# Mutating a minibinder against ribosomal protein bL25

The target is large ribosomal subunit protein bL25 from Fibrobacterota.

Target sequence: MELTKLVATSRVLGKSRDNARLRKAGQIPASYYGKGQENVNISISAADLRKVLAPGKRYTLLDLVIDGKEGNAAVVYNYQKDPLTQEIIHVDFLKIDETTKVKVRVPVKLNGLPVGVKTQGGTFAQQNRYIQLAAAPANIPTVIEMDISSYPAPTTFYAKDLKLAEGVELACTPRVVIFNITAKRGAKASEEA

Starting binder sequence: GPLLFRVRLIEMEDGEPIREIPTYVTMYDGESMYHVLERSARVLERKGEKYDNFIIEFKFENQ

Folding the sequences together gives this model.
């Protein structure tokens, strides 16, 4: 299977001023590391990076072409954004192969409006927007979607309650709470008379 | 018709609530919990807050 190629150039670590010059030239400083791989400092095109971070492609296995040398399989493991400009200022690439499970944070998308809130007057709280999962790159879901329309008050929904596809495991404790719905307080007690 | 929610944006530090930001969010026809949660997150974003530090809690306004 041919991997998407991402061109990179090795670089020597310099002062923070050097990284600012890279970014002004449309390049983003990055690191490539992993099991059996010495840390390599590289730079990549900001435009190319935006293409590989497109929605639905976040965890795609890449071939980093470093100084023209292919065969450097990697995923985007992490990146840092400038909080003011929202631009990516640094990227970490993790060396992996198609069979290596990696720990990733995957968003949970909650669809519907639970009956516990809609008709029972309960209070909804989303405790965690993301869940840590472990899977090989091909098996990493971009999002965990679930319909929560049928959940009453009270409900506590844990990470262990998620229905995960084959090849996907939790990388967090099973009792991490995704959301909860608490029952309405005092309404019926105040109506007793 | 559109549904109004009372929303509490609760900042957490070391597992403890330390601050809350009250707000209101509207759910329009055809929308779901996802849209309410996204609008709540954008309130935090506009205030320059890190969303990961917050729990979003809400209920119907007087329904």
């Amino acid at each position: 299977m041919e991997l998407t190629k991402l061109v990179a150039t090795s670089r020597v670590l310099g002062k923070s001023r050097d990284n600012a010059r890279l970014r002004k030239a449309g390049q983003i400083p990055a690191s490539y590391y992993g099991k059996g791989q010495e840390n390599v400092n590289i730079s990549i095109s900001a435009a190319d990076l935006r293409k590989v971070l497109a929605p639905g492609k976040r965890y795609t296995l890449l071939d980093l072409v470093i100084d023209g040398k292919e065969g450097n399989a990697a995923v985007v493991y992490n990146y840092q954004k400038d909080p003011l400009t929202q631009e990516i200022i640094h990227v970490d690439f993790l060396k992996i192969d198609e069979t290596t499970k990696v720990k990733v944070r995957v968003p949970v998308k909650l669809n519907g409006l639970p009956v516990g809130v809609k008709t029972q007057g309960g209070t909804f709280a989303q405790q965690n927007r993301y869940i840590q999962l472990a899977a090989a790159p091909a098996n990493i879901p971009t999002v965990i979607e679930m319909d929560i329309s049928s959940y009453p008050a009270p409900t506590t929904f844990y990470a262990k309650d998620l229905k995960l596809a084959e090849g996907v495991e939790l990388a967090c404790t099973p009792r991490v709470v995704i959301f909860n719905i608490t029952a309405k307080r005092g309404a019926k007690a105040s109506e007793e008379a | 018709g559109p549904l109004l929610f009372r929303v509490r944006l609760i900042e957490m530090e070391d597992g403890e609530p330390i601050r809350e930001i009250p707000t209101y969010v509207t759910m329009y026809d055809g929308e779901s919990m996802y849209h309410v949660l996204e609008r709540s997150a954008r309130v935090l974003e506009r205030k320059g807050e890190k969303y990961d530090n917050f729990i979003i809690e809400f209920k119907f306004e007087n329904q």

Every structure and binding effect described here is a computational prediction, not a measurement.

## F60L

Against the target, the F60L mutant is predicted to perform far better than the starting design. Position 60 sits on the binder's third strand, where phenylalanine rests against the target's Leu113, Val117 and Lys118. Leucine keeps the two helix residues, Val117 and Lys118, and gives up Leu113.

A lost contact does not explain a large gain, though a smaller, nonaromatic side chain may fit more comfortably against this helix. This mutant becomes the working design.

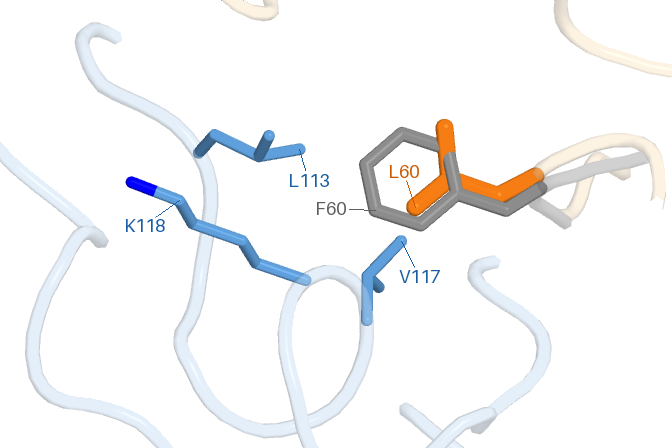
F60L beside the target's Leu113, Val117 and Lys118, with the old side chain in gray, the new one in orange and target residues in blue. Each close-up shows one of several predicted models, with close polar atoms joined by dashes; the text goes by what most predictions agree on, which may be fewer bonds.

## F58A

Consider F58A, which is expected to improve binding over the working design. The binder's Phe58, also on the third strand, meets the target's Phe124 through both side-chain packing and a hydrogen bond between backbones. Alanine keeps only the hydrogen bond.

Elsewhere, the binder's Glu38 gains a salt bridge to the target's Arg129, while the binder's Met33 loses touch with the target's Leu113 and Pro114. Removing the ring may let the binder settle a little differently. F58A joins F60L in the working design.

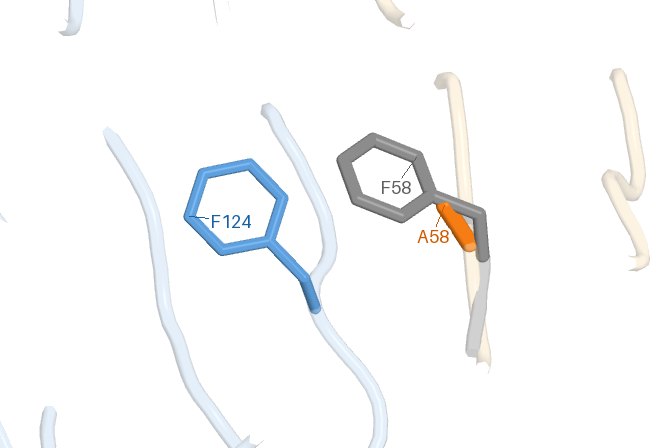
F58A next to the target's Phe124.

## I56P

With I56P, predicted binding is greatly diminished. Ile56, on the binder's third strand, shares a backbone hydrogen bond with the target's Gln126. In the mutant that bond is gone and the binder adopts a different pose, with Pro56 against the target's Leu13.

Proline has no amide hydrogen to donate, and its ring restricts the backbone, so it probably disrupts the pairing of the two strands. The working design keeps Ile56.

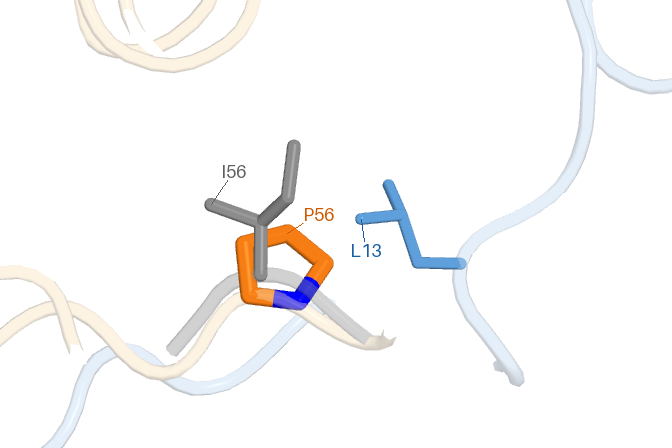
I56P and the target's Leu13, with the old binder laid onto the new pose.

## K59S and L60W

Following K59S and L60W, the binder is predicted to hold the target far less tightly. On the third strand, Lys59 only grazes the target's Gly121, Gly122 and Thr123, whereas serine settles against Thr123. Next door, tryptophan retains leucine's contact with the target's Lys118 but loses Val117.

A bulky ring at position 60 is a reasonable suspect, given the earlier preference for leucine over phenylalanine, but this mutant alone cannot separate the two mutations. Neither is kept.

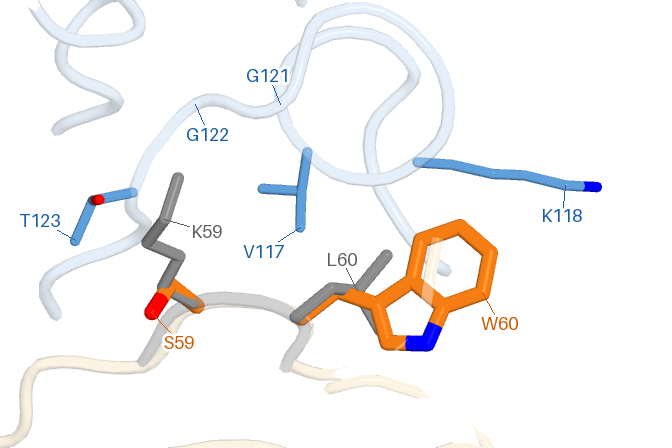
L60W and K59S with the target's Val117, Lys118, Gly121, Gly122 and Thr123.

## K59S

With K59S alone, the modelled interaction is about as strong as in the working design. Ser59 again lies against the target's Thr123, and the binder's Glu38 loses its salt bridge to the target's Arg129 at no evident net cost.

Since serine is tolerated by itself, the previous drop most likely comes from L60W. Position 60 appears to suit leucine better than either aromatic residue. The working design retains Lys59.

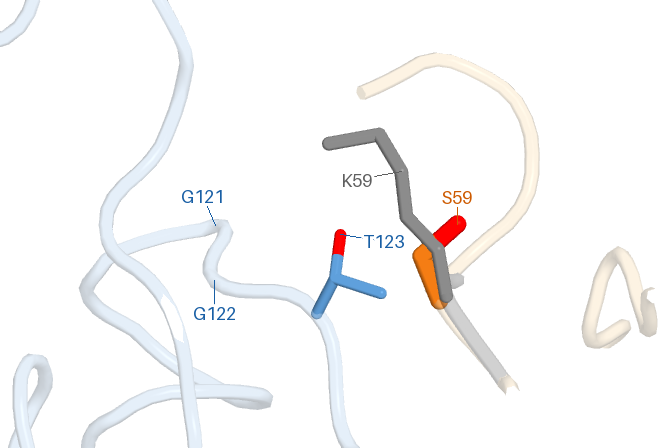
K59S alongside the target's Gly121, Gly122 and Thr123.

## E57M and K59F

Swapped into the working design, E57M and K59F do not appreciably alter predicted binding. The binder's Glu57 touches the target's Thr123, and methionine reaches Ala125 as well. Phe59, like the lysine it replaces, only skims the target from Gly121 to Thr123. Meanwhile, the binder's Leu60 loses its contacts with the target's Val117 and Lys118.

Gains and losses may cancel here. Making these two strand positions more hydrophobic brings no net benefit, and the pair is set aside.

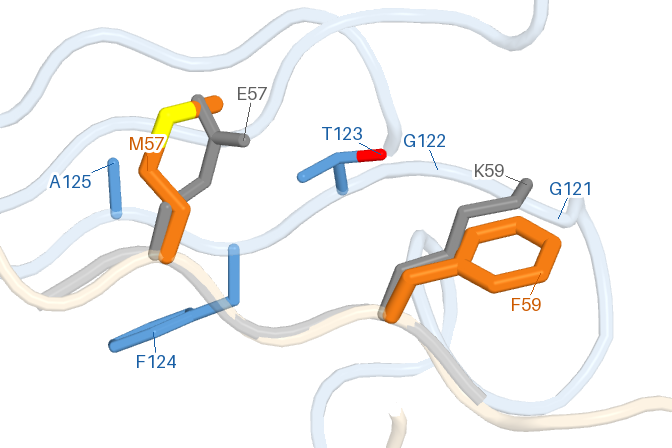
E57M and K59F with the target's Gly121, Gly122, Thr123, Phe124 and Ala125.

## L37R

Against the target, the L37R mutant is computed to perform far worse than the working design. Leu37, on the binder's helix, nestles against the target's Phe124 and Gln126. Arginine leaves both and lies against the target's Arg129, bringing like charges together.

Within the binder, Glu38 loses its salt bridge to that target arginine, Asp52 gains one, and Met33 regains the target's Leu113 and Pro114. These new contacts do not make up the difference. The likely cost is lost hydrophobic packing, compounded by charge repulsion. Leu37 stays.

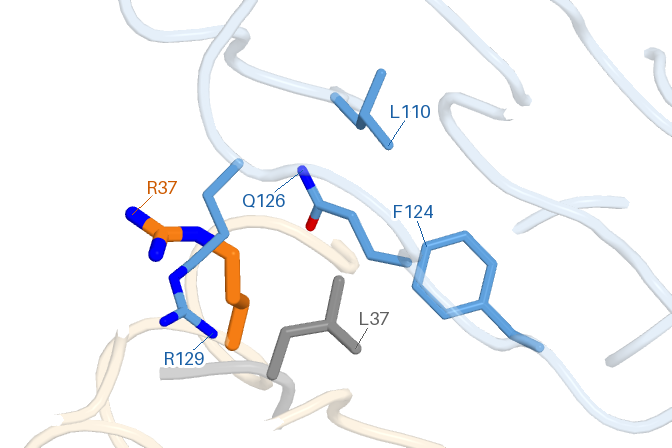
L37R among the target's Leu110, Phe124, Gln126 and Arg129.

## M33L and A58L

Consider M33L with A58L, a pair that leaves predicted binding about where it is. On the binder's helix, Leu33 preserves methionine's backbone hydrogen bond to the target's Gly112 and its contact with Phe124, but trades Ile148 for Pro114. On the third strand, Leu58 keeps the backbone bond to the target's Phe124 and restores side-chain contact with it.

Extra packing at position 58 thus brings no net gain in this combination, although one mutation could be masking the other. The working design keeps Met33 and Ala58.

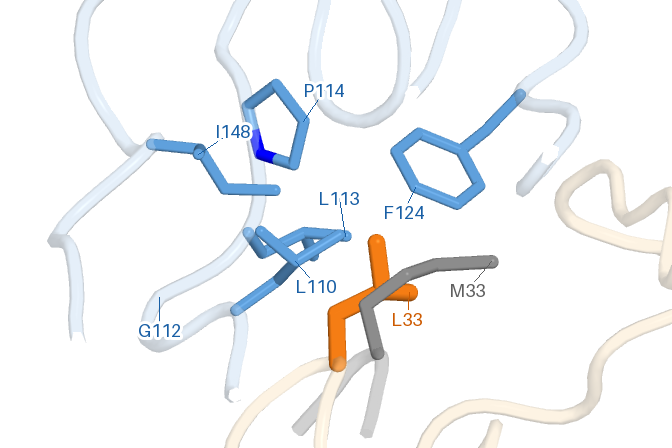
M33L with the target's Leu110, Gly112, Leu113, Pro114, Phe124 and Ile148.

## D52F

In mutant D52F, predicted binding is preserved. Asp52, in a binder loop, forms a salt bridge with the target's Arg105, while phenylalanine makes only glancing contact with that residue.

The bridge therefore looks dispensable, perhaps because pairing two charges often does little more than repay the cost of drawing them away from water. With no advantage to offer, D52F is not carried forward.

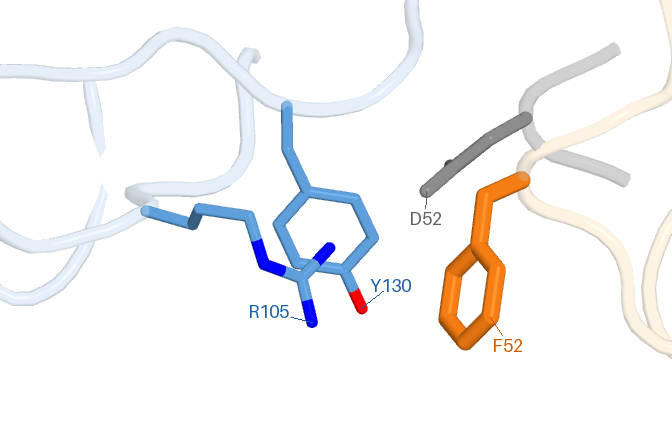
D52F near the target's Arg105 and Tyr130.

## E57D

Following E57D, the binder is expected to grip the target much less tightly. Glu57 rests against the target's Thr123. Aspartate carries the same charge on a side chain one carbon shorter, and hardly reaches the target's Thr123, Phe124 or Ala125.

That modest change in contact seems too small to explain so large a drop. Aspartate is a poor strand former and holds its charge close to the backbone, so it may unsettle the stretch between binder residues 56 and 58, which both hydrogen-bond to the target. The mutation is dropped.

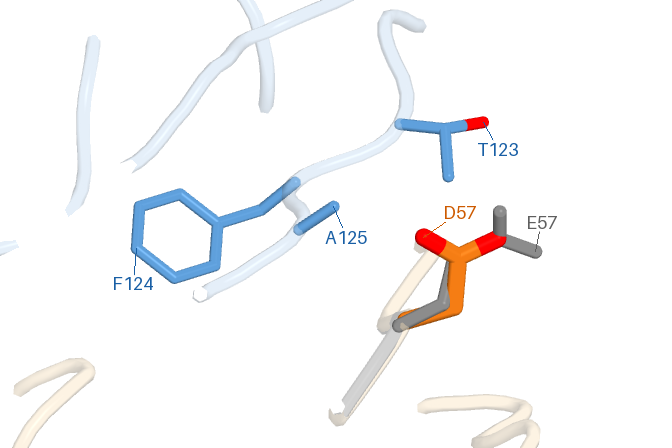
E57D opposite the target's Thr123, Phe124 and Ala125.

## L37E

Due to L37E, the modelled interaction is undermined. Glutamate gives up leucine's contacts with the target's Phe124 and Gln126, and instead lies against Arg129 and forms a salt bridge with it. The binder's Glu38 loses its own bridge to that arginine, and its Met33 again picks up the target's Leu113 and Pro114.

The penalty is milder than with L37R, as might be expected beside a positive target residue. Still, both charges fall short of leucine, which suggests that this helix position mainly needs nonpolar packing. The working design is unchanged.

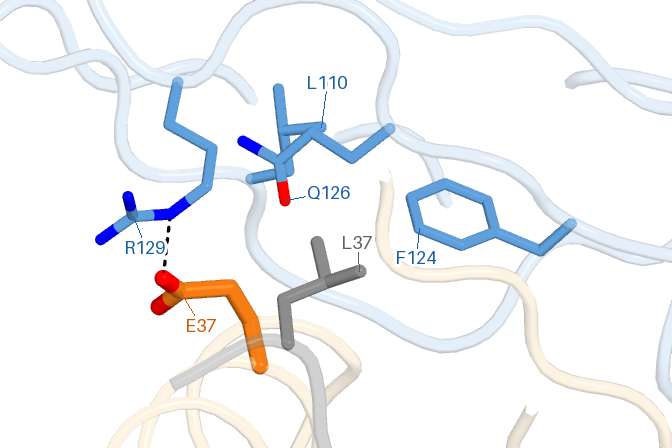
L37E among the target's Leu110, Phe124, Gln126 and Arg129.

## Q63E

Introduced into the working design, Q63E makes no real difference to computed binding. Gln63, the binder's C-terminal residue, touches the target's Gly121, while glutamate finds no lasting partner. Chain ends are often mobile, so this contact probably contributes little. Gln63 remains.

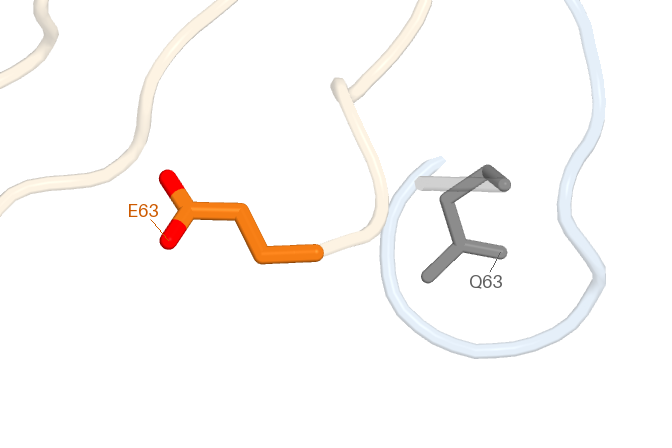
Q63E with the old binder laid onto the new pose and no target residue close enough to draw.

## K50D and E57S

Against the target, the mutant carrying K50D and E57S is predicted to perform better than the working design. Position 50, in a binder loop, makes no stable contact with the target as either lysine or aspartate. On the third strand, Ser57 exchanges glutamate's contact with the target's Thr123 for a faint brush with Thr123, Phe124 and Ala125.

The contacts do not explain the gain, and neither mutation can take the credit alone. The result does suggest that E57D suffers from something beyond its weakened contact with the target's Thr123. Both K50D and E57S enter the working design.

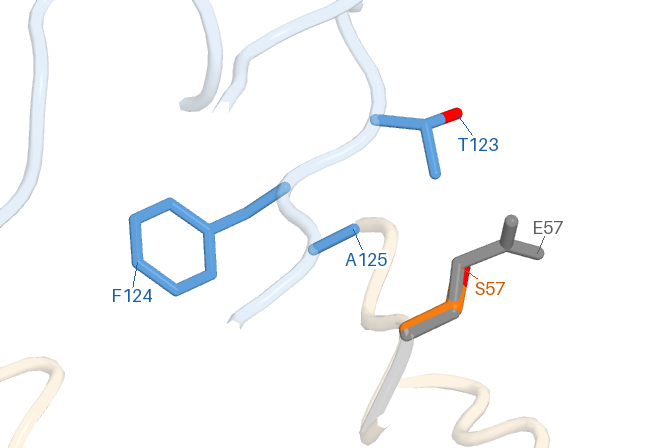
E57S opposite the target's Thr123, Phe124 and Ala125.

## L37Q and I55L

Consider L37Q with I55L, which together sharply worsen predicted binding. On the binder's helix, Gln37 stays against the target's Gln126 and adds a hydrogen bond to it, but loses Phe124. On the third strand, Leu55 touches the target's Gln127 just as isoleucine does. The binder's pose also shifts.

Losing the target's Phe124 is common to all the polar replacements of Leu37, making it a plausible cause. I55L may contribute too, since leucine favors strands less than isoleucine does. Neither mutation is kept.

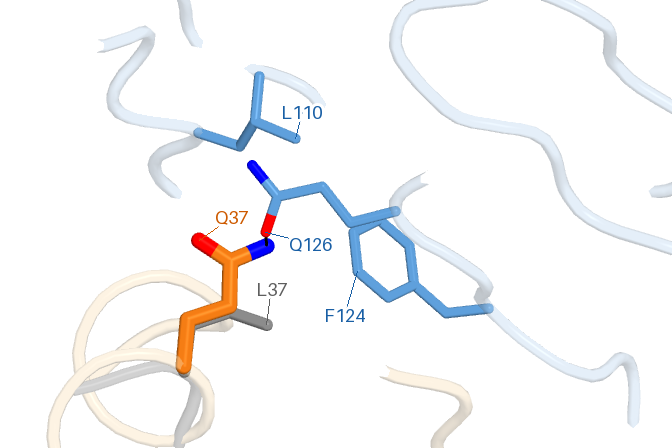
L37Q with the target's Leu110, Phe124 and Gln126, the old binder laid onto the new pose.

## S57T

In mutant S57T, expected binding holds steady. Where the binder's Ser57 only brushes the target strand, threonine's extra methyl group comes with a firmer contact to the target's Ala125.

Threonine is well suited to strands, so its tolerance fits the idea that backbone preference matters more here than packing does. The working design keeps Ser57.

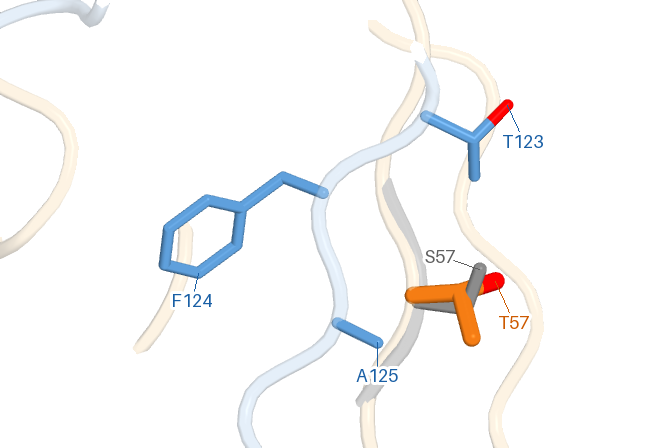
S57T with the target's Thr123, Phe124 and Ala125, the old binder laid onto the new pose.

## S32Y

Following S32Y, the binder is predicted to bind less tightly. Ser32 lies in the loop just before the binder's helix, against the target's Asn111 and Gly112. Tyrosine touches the same residues, so the contacts offer no clear explanation.

Serine often caps the start of a helix, and a large ring in its place might disturb the backbone bonds that the binder's Met33 and Tyr34 make with the target. Ser32 stays.

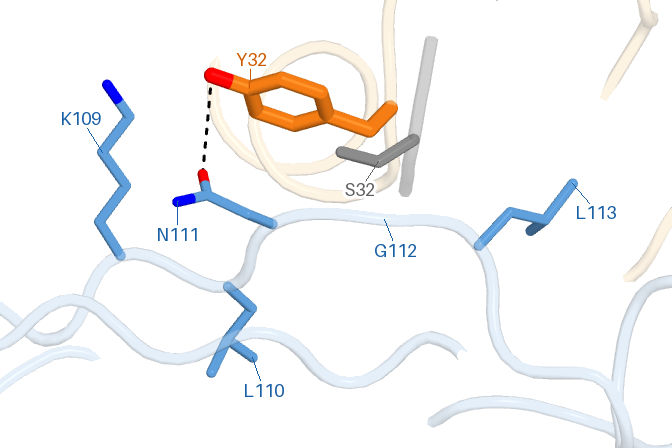
S32Y beside the target's Lys109, Leu110, Asn111, Gly112 and Leu113.

## The final design: K50D, E57S, F58A and F60L

The best design of the series carries K50D, E57S, F58A and F60L. It is predicted to bind far better than the starting design, and its interface is modelled with confidence.

Final binder sequence: GPLLFRVRLIEMEDGEPIREIPTYVTMYDGESMYHVLERSARVLERKGEDYDNFIISAKLENQ

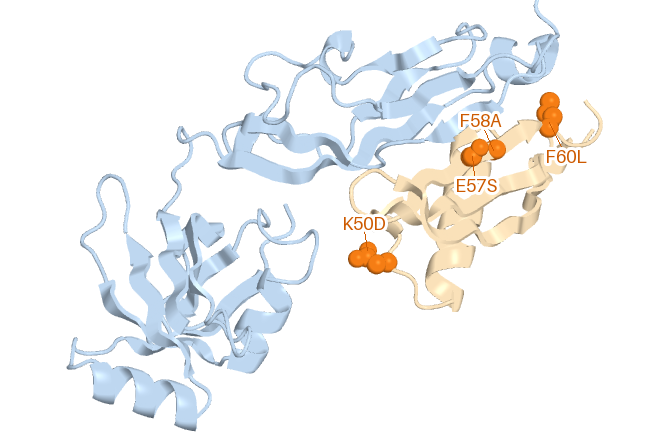
The whole final complex, with the target in pale blue, the binder in pale orange and the side chains that differ from the start as orange spheres.

## What this target wants from a binder

The predictions favor a binder anchored by backbone hydrogen bonds in two places. On its third strand, Ile56 and Ala58 pair with the target's Gln126 and Phe124. On its helix, Met33 and Tyr34 bond to the target's Gly112 and Leu110.

Around these anchors, the models prefer nonpolar side chains of modest size: leucine at binder position 37 against the target's Phe124 and Gln126, leucine at 60 against its Val117 and Lys118, and alanine over phenylalanine at 58. Small polar residues suit two other binder positions, with serine at 32 and serine or threonine at 57, the latter two tested only alongside Asp50. Binder positions 52, 59 and 63 tolerate the changes tried, and the salt bridges to the target's Arg105 and Arg129 each appear optional.

The predictions argue against proline at 56, aspartate at 57, charged or probably other polar residues at 37, and large aromatic rings at 32, 58 and 60.